User: A phenylalanine flanked by methionine and leucine side chains marks this site on a death domain-containing protein from Unionidae. How does the 89-residue minibinder meet it?

Target: MADVGLTKRDMDLFNRAPTDQELLKLSKCVARWWELAKELGLSDAKIAQIKADHNLSVVEQCYQALKAWKNDQYGKDEGKLGRLVLACKEASVDQAEVEKIFNSTQD

Starting binder: SRRAVRLLRRDLRKARFFSRRMKRLMIRVFAEVVEEEGYEADTDDEYDQAIAMFIYFVDQVIGGRNLSEAEEARIMRRLLRNIIAYLRA

Structure prediction before any mutation:
């Protein structure tokens, strides 16, 4: 009956910030990055700004949106990996790619 | 508390990867455990964290498995108690 449950390590991994390298890898797997950005809480105005500022690269647009989410409030609040994973699932990002990116790069 | 449950309902409305039945079970279990554990958070951010963890781990642990409702409820209660203990530490 014991320990079907969560270890402290599992819960710590939910709460860590994704690295910039992980965000870059993710940006290469996301087609409709504006939907992911909305799930992460970016405003329509911010999304439009990113699109205009990086109009030649959809990957760069996505990366800038993810970085804005990670860093927008002095680096403390909405940059938790588990929240990103949930947003990806809501935005229909391929979960096999998400798992590959976030499960293989952390000790 | 009533506020924690309301926040969970809001977040579950957006979680399209759960069935309506699963969402109802999650709400029931969450309300019962929060009351049983006397879980009260000082901020909405703390409730938001508990709720996000609950949604995440229910999906990870129960998703896709062929379990009875009683088994689902038992696992959900265990997960949430673990989450509350973690947040209190």
């Amino acid at each position: 009956m014991a320990d079907v449950g969560l270890t402290k390590r599992d819960m710590d991994l939910f709460n860590r910030a994704p690295t910039d390298q992980e965000l870059l890898k993710l940006s290469k797997c996301v087609a409709r990055w504006w939907e992911l950005a909305k799930e992460l809480g970016l405003s329509d105005a911010k999304i439009a700004q990113i699109k205009a500022d990086h109009n030649l690269s959809v990957v760069e647009q996505c990366y800038q949106a993810l970085k804005a989410w990670k860093n927008d409030q002095y680096g403390k609040d909405e940059g938790k990996l588990g929240r990103l994973v949930l947003a990806c699932k809501e935005a229909s990002v391929d979960q096999a790619e998400v798992e590959k990116i976030f499960n293989s790069t952390q000790d | 508390s009533r506020r924690a449950v309301r926040l969970l309902r809001r977040d579950l409305r957006k979680a399209r990867f759960f069935s309506r039945r699963m969402k109802r079970l999650m709400i029931r279990v969450f309300a019962e455990v929060v009351e049983e554990e006397g879980y009260e958070a000082d901020t909405d951010d703390e409730y938001d964290q508990a709720i996000a963890m609950f949604i995440y781990f229910v999906d990870q642990v129960i998703g896709g498995r062929n379990l009875s409702e009683a088994e689902e409820a038992r696992i959900m209660r265990r997960l949430l108690r673990n989450i509350i203990a973690y947040l209190r530490a």

Reply: Every structure and outcome here comes from a predictive model, with no binding measurements behind it. That phenylalanine, target Phe14, is covered by Met53, Tyr56 and Phe57 of binder helix 3. Helix 4 reaches target Leu6, Met11 and Asn15, while a binder loop lies against target Lys89 and Glu90.

User: What does Q49F do to this parent sequence?

Reply: Gln49, in binder helix 3, hydrogen-bonds to target Asn15. The mutation is predicted to be neutral and is not kept. The ring rests against target Phe14, Asn15 and Lys80, so added packing may simply offset the lost hydrogen bond.

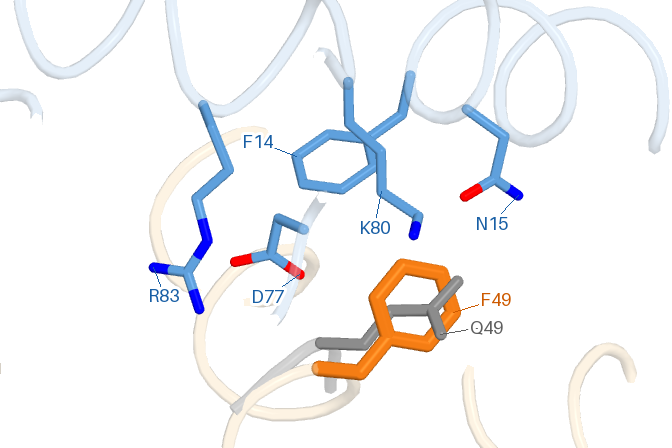
Q49F, with the old side chain gray, the new one orange, and target residues including Phe14, Asn15 and Lys80 blue. Only one of the repeated predictions is pictured each time, with dashes for its possible hydrogen bonds; the text goes by what most predictions agree on, which may be fewer bonds.

User: And the charge reversal R74E?

Reply: Binder Arg74, in helix 4, has no lasting contact with the target. The variant is predicted to bind about as well, and the parent sequence stands. Glutamate finds no partner either, which probably explains the indifference.

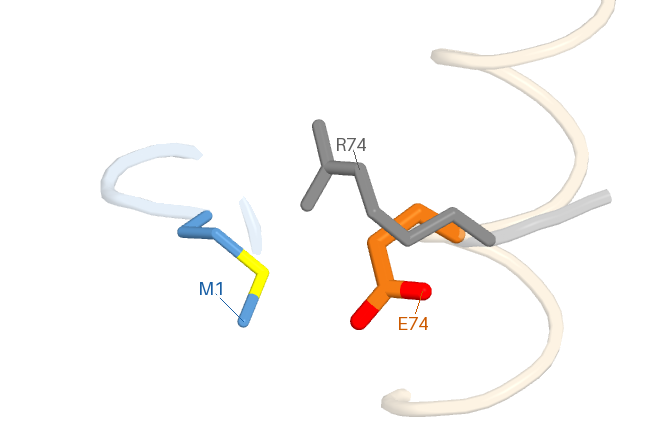
R74E, shown with target Met1.

User: What about V61R?

Reply: Val61 sits in binder helix 3 without consistently reaching the target. This variant is a better predicted binder and becomes the parent sequence. Arg61 forms a salt bridge with target Asp10, hydrogen-bonds to the backbone of Val4 and Gly5, and leans on Val4. Binder Ile83 also gains contact with target Leu6. Arginine's length and charge likely let it engage polar groups that valine cannot.

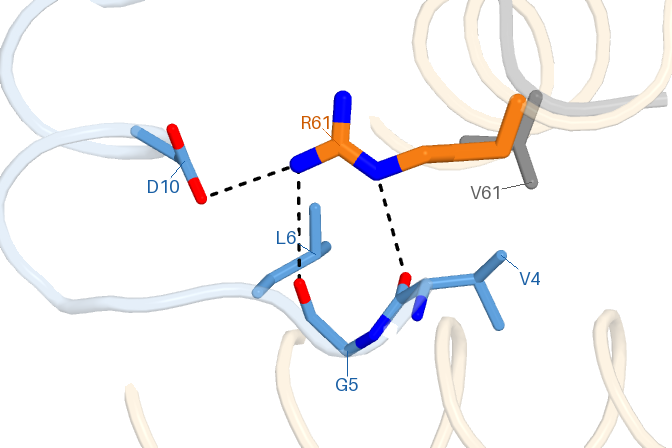
V61R, with target Val4, Gly5, Leu6 and Asp10.

User: How does L79I fare?

Reply: Leu79, in binder helix 4, rests against target Leu6. The swap is predicted to be neutral, so leucine stays. Isoleucine preserves that contact, although binder Arg61 stops packing against target Val4. Either hydrophobic shape seems adequate.

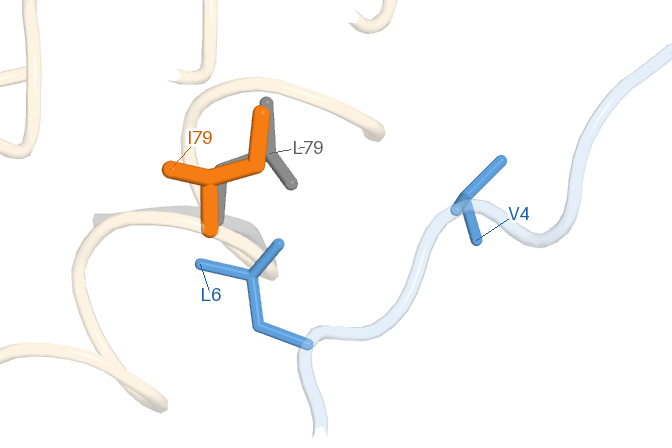
L79I, with target Val4 and Leu6.

User: What happens with E71I?

Reply: Binder Glu71, in helix 4, makes no persistent target contact. The mutation is predicted to be strongly deleterious and is dropped. The binder can no longer be placed reliably on the target, and the contacts do not explain why.

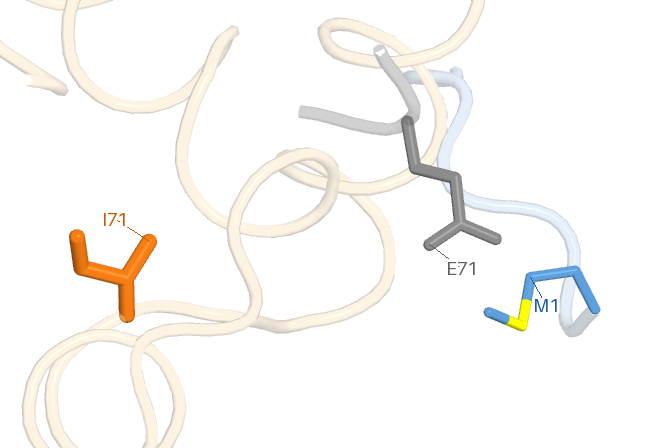
E71I superimposed on the parent's pose, with target Met1.

User: And E71S, at the same position?

Reply: This replaces the same unengaged glutamate and is predicted to be neutral, leaving the parent sequence unchanged. Serine does not engage the target either. The charge therefore looks dispensable, and the trouble with isoleucine may be its hydrophobic, branched side chain.

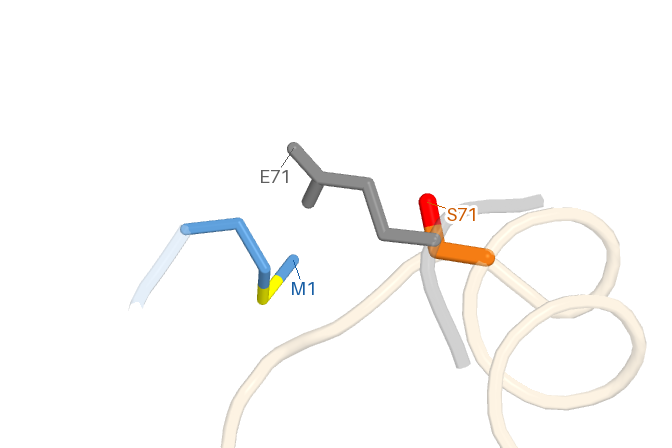
E71S, shown with target Met1.

User: What does A52D change?

Reply: Ala52, in binder helix 3, only grazes target Phe14, Arg83 and Leu86. The variant is predicted to bind much like its parent and is set aside. Asp52 pairs with the charge of Arg83 and contacts Leu86, but the cost of stripping water from the carboxylate may cancel that gain.

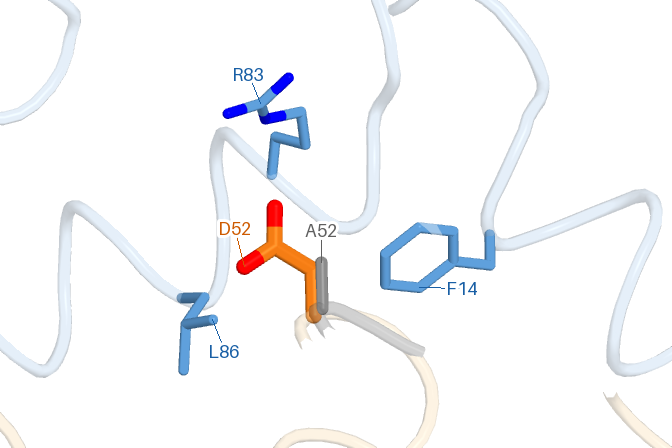
A52D, with target Phe14, Arg83 and Leu86.

User: How about F57Y?

Reply: Binder Phe57, in helix 3, nestles among target Leu6, Asp10, Met11 and Phe14. Tyrosine is predicted to be neutral here, and phenylalanine is retained. The new ring still meets Leu6 and Phe14, losing Met11 but adding a hydrogen bond to the Asp10 backbone, apparently an even trade.

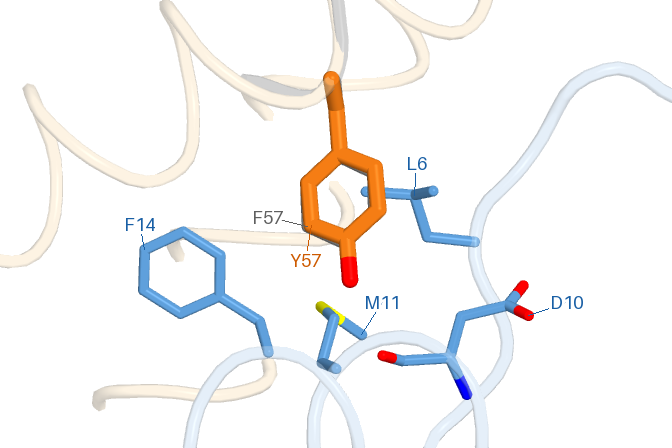
F57Y, with target Leu6, Asp10, Met11 and Phe14.

User: What comes of K14R/N82Q?

Reply: Lys14, in binder helix 1, brushes target Glu39 and Glu90. Asn82, in helix 4, touches target Leu6 and hydrogen-bonds to its backbone. The pair is predicted to be beneficial, and both enter the parent sequence. Arg14 makes a salt bridge with Glu39 and a hydrogen bond to its backbone, while Gln82 keeps the Leu6 interactions and extends to target Gly5. Longer reach may help at either position, but neither mutation is assessed alone.

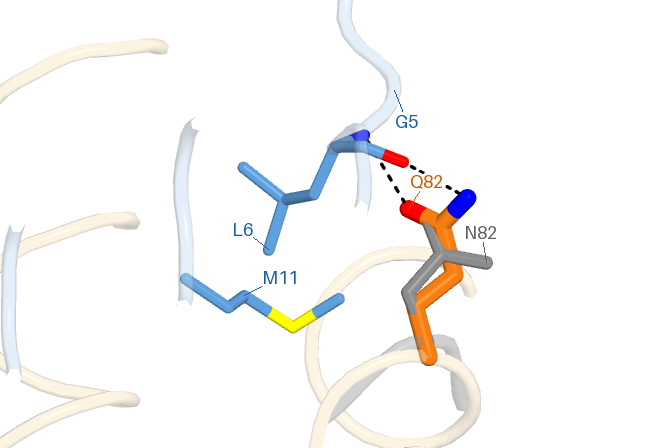
N82Q, with target Gly5, Leu6 and Met11.

User: What is the effect of I83W?

Reply: Binder Ile83, in helix 4, lies against target Leu6. The variant is predicted to bind far more weakly and is discarded. Tryptophan contacts target Met11, Phe14 and Asn15 instead. Some neighbors gain contacts, but binder Ala52, Met53 and Tyr56 lose target Arg83, Met11 and Leu86, respectively. The bulky ring probably disturbs how helix 3 sits.

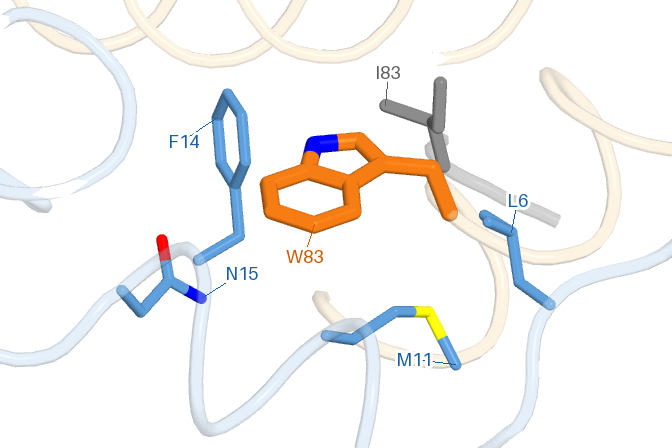
I83W, with target Leu6, Met11, Phe14 and Asn15.

User: And I83Q?

Reply: Starting again from isoleucine against target Leu6, this mutation is predicted to be neutral, and Ile83 remains. Glutamine maintains the Leu6 contact, suggesting that size matters more here than polarity.

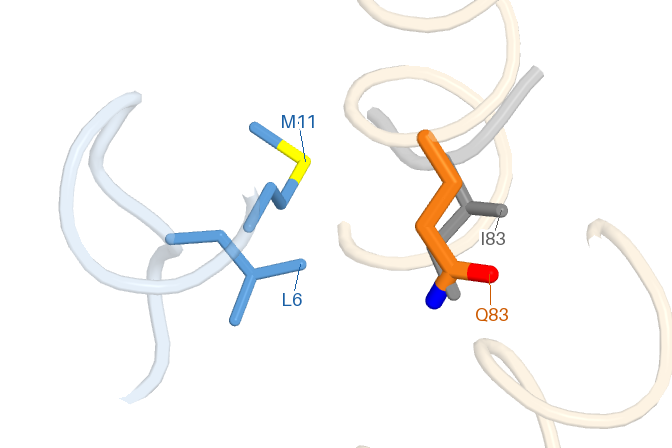
I83Q, with target Leu6 and Met11.

User: What does F57M do?

Reply: It replaces the binder ring that touches target Leu6, Asp10, Met11 and Phe14. The result is a much poorer predicted binder, which is not carried forward. Methionine reaches only Leu6 and Asp10. Binder Arg16 gains a backbone hydrogen bond to target Glu90, but losses elsewhere include the hydrogen bond from binder Arg61 to target Val4 and a salt bridge from binder Arg78 to target Asp3. Since tyrosine is tolerated, an aromatic ring spanning Leu6 and Phe14 seems important.

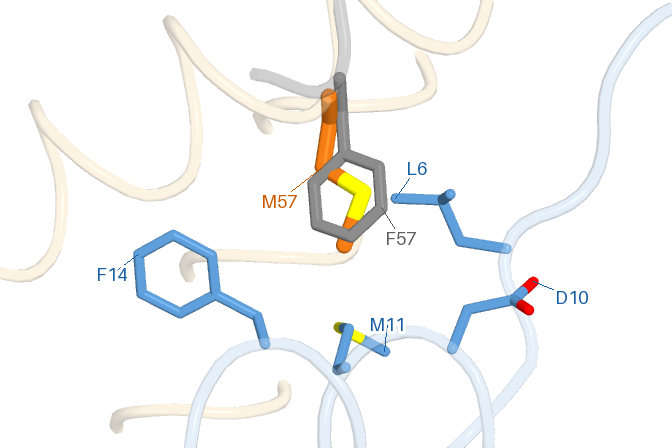
F57M, with target Leu6, Asp10, Met11 and Phe14.

User: How does D59R/R65M compare?

Reply: Asp59, in binder helix 3, forms a salt bridge with target Lys89, while the binder's loop residue Arg65 skims target Met1 and Val4. The variant is predicted to bind worse, so the parent sequence holds. Arg59 puts a positive charge beside Lys89, Met65 has no stable partner, and helix 3 loses contacts with target Arg83 and Leu86. Repulsion is a plausible cause, though R65M may contribute.

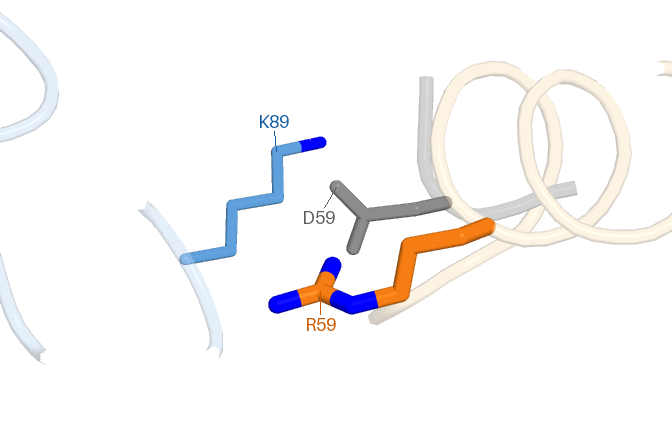
D59R, shown with target Lys89.

User: What about D48G/F57S?

Reply: In binder helix 3, Asp48 makes a backbone hydrogen bond to target Arg83, and Phe57 covers target Leu6, Asp10, Met11 and Phe14. The combination is predicted to be highly deleterious, and neither mutation is kept. Gly48 hardly reaches Arg83, and Ser57 retains only Leu6. Loss of the ring would fit the methionine result, but glycine could also loosen the helix, and the effects cannot be separated.

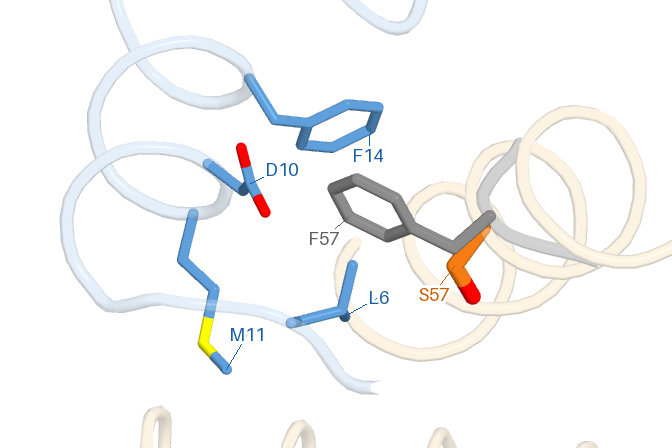
F57S, with target Leu6, Asp10, Met11 and Phe14.

User: What happens with R16S?

Reply: In the current parent sequence, the loop residue Arg16 has no consistent hold on the target. The variant is predicted to bind more tightly and takes over as parent. Ser16 hydrogen-bonds to target Glu90 through both backbone and side chain. Its small size may let the loop settle against that carboxylate.

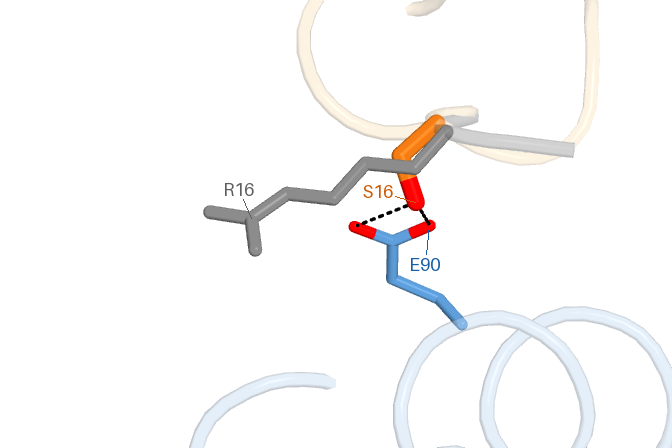
R16S, shown with target Glu90.

User: And Y56E/F57L?

Reply: Tyr56, in binder helix 3, lies across target Phe14, Gly82, Val85 and Leu86, while Phe57 fills the adjoining patch from target Leu6 to Phe14. This variant is predicted to bind far worse and is rejected. No dependable bound arrangement emerges, so new contacts cannot be described. Removing both rings and adding a charge at a hydrophobic surface likely undermines the interface core, though neither mutation can be singled out.

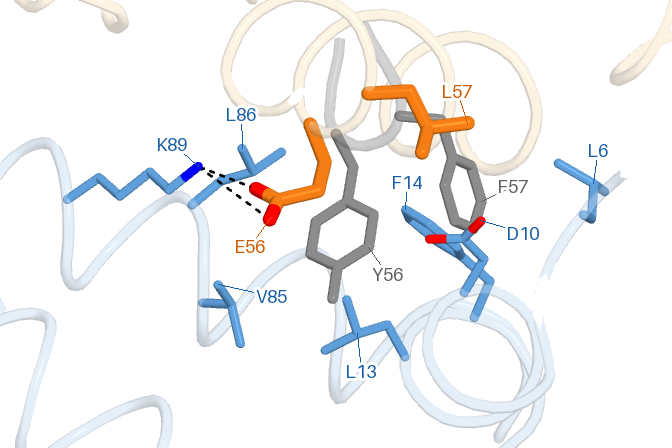
Y56E/F57L, with target residues including Leu6, Phe14, Val85 and Leu86.

User: Which design comes out best overall?

Reply: The one carrying K14R/R16S/V61R/N82Q. It is predicted to bind far better than the starting binder, with a confidently modelled interface.

Its sequence is: SRRAVRLLRRDLRRASFFSRRMKRLMIRVFAEVVEEEGYEADTDDEYDQAIAMFIYFVDQRIGGRNLSEAEEARIMRRLLRQIIAYLRA

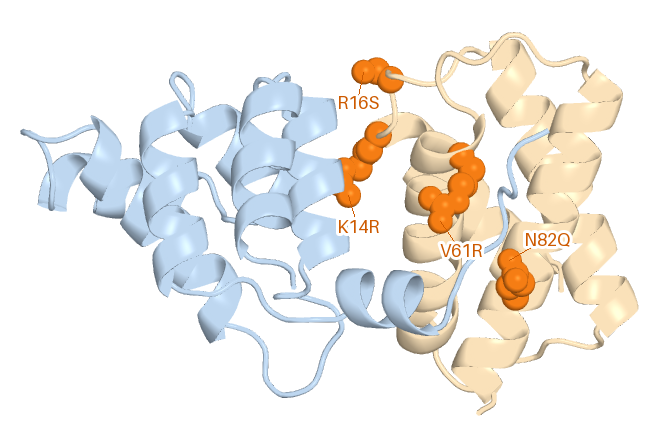
The final complex, with the target pale blue, the binder pale orange, and side chains that differ from the start as orange spheres.

User: What does this target want from a binder?

Reply: The predictions favor a hydrophobic core on binder helix 3: an aromatic ring at 57 spanning target Leu6 and Phe14, with binder Met53, Ile55 and Tyr56 covering target Met11, Phe14, Val85 and Leu86. On helix 4, medium-sized side chains at 79 and 83 suit target Leu6.

Around that core, they favor matched polar partners: binder Arg61 for target Asp10 and the nearby loop backbone, and binder Ser16 for target Glu90. Binder Arg14 at target Glu39, Gln82 at target Leu6 and an acid at 59 facing target Lys89 also look favorable, though that evidence comes from paired mutations.

They disfavor losing the ring at 57, tryptophan at 83, isoleucine at 71 and, probably, a positive charge at 59. An added contact alone, as at binder positions 49 and 52, does not guarantee tighter predicted binding.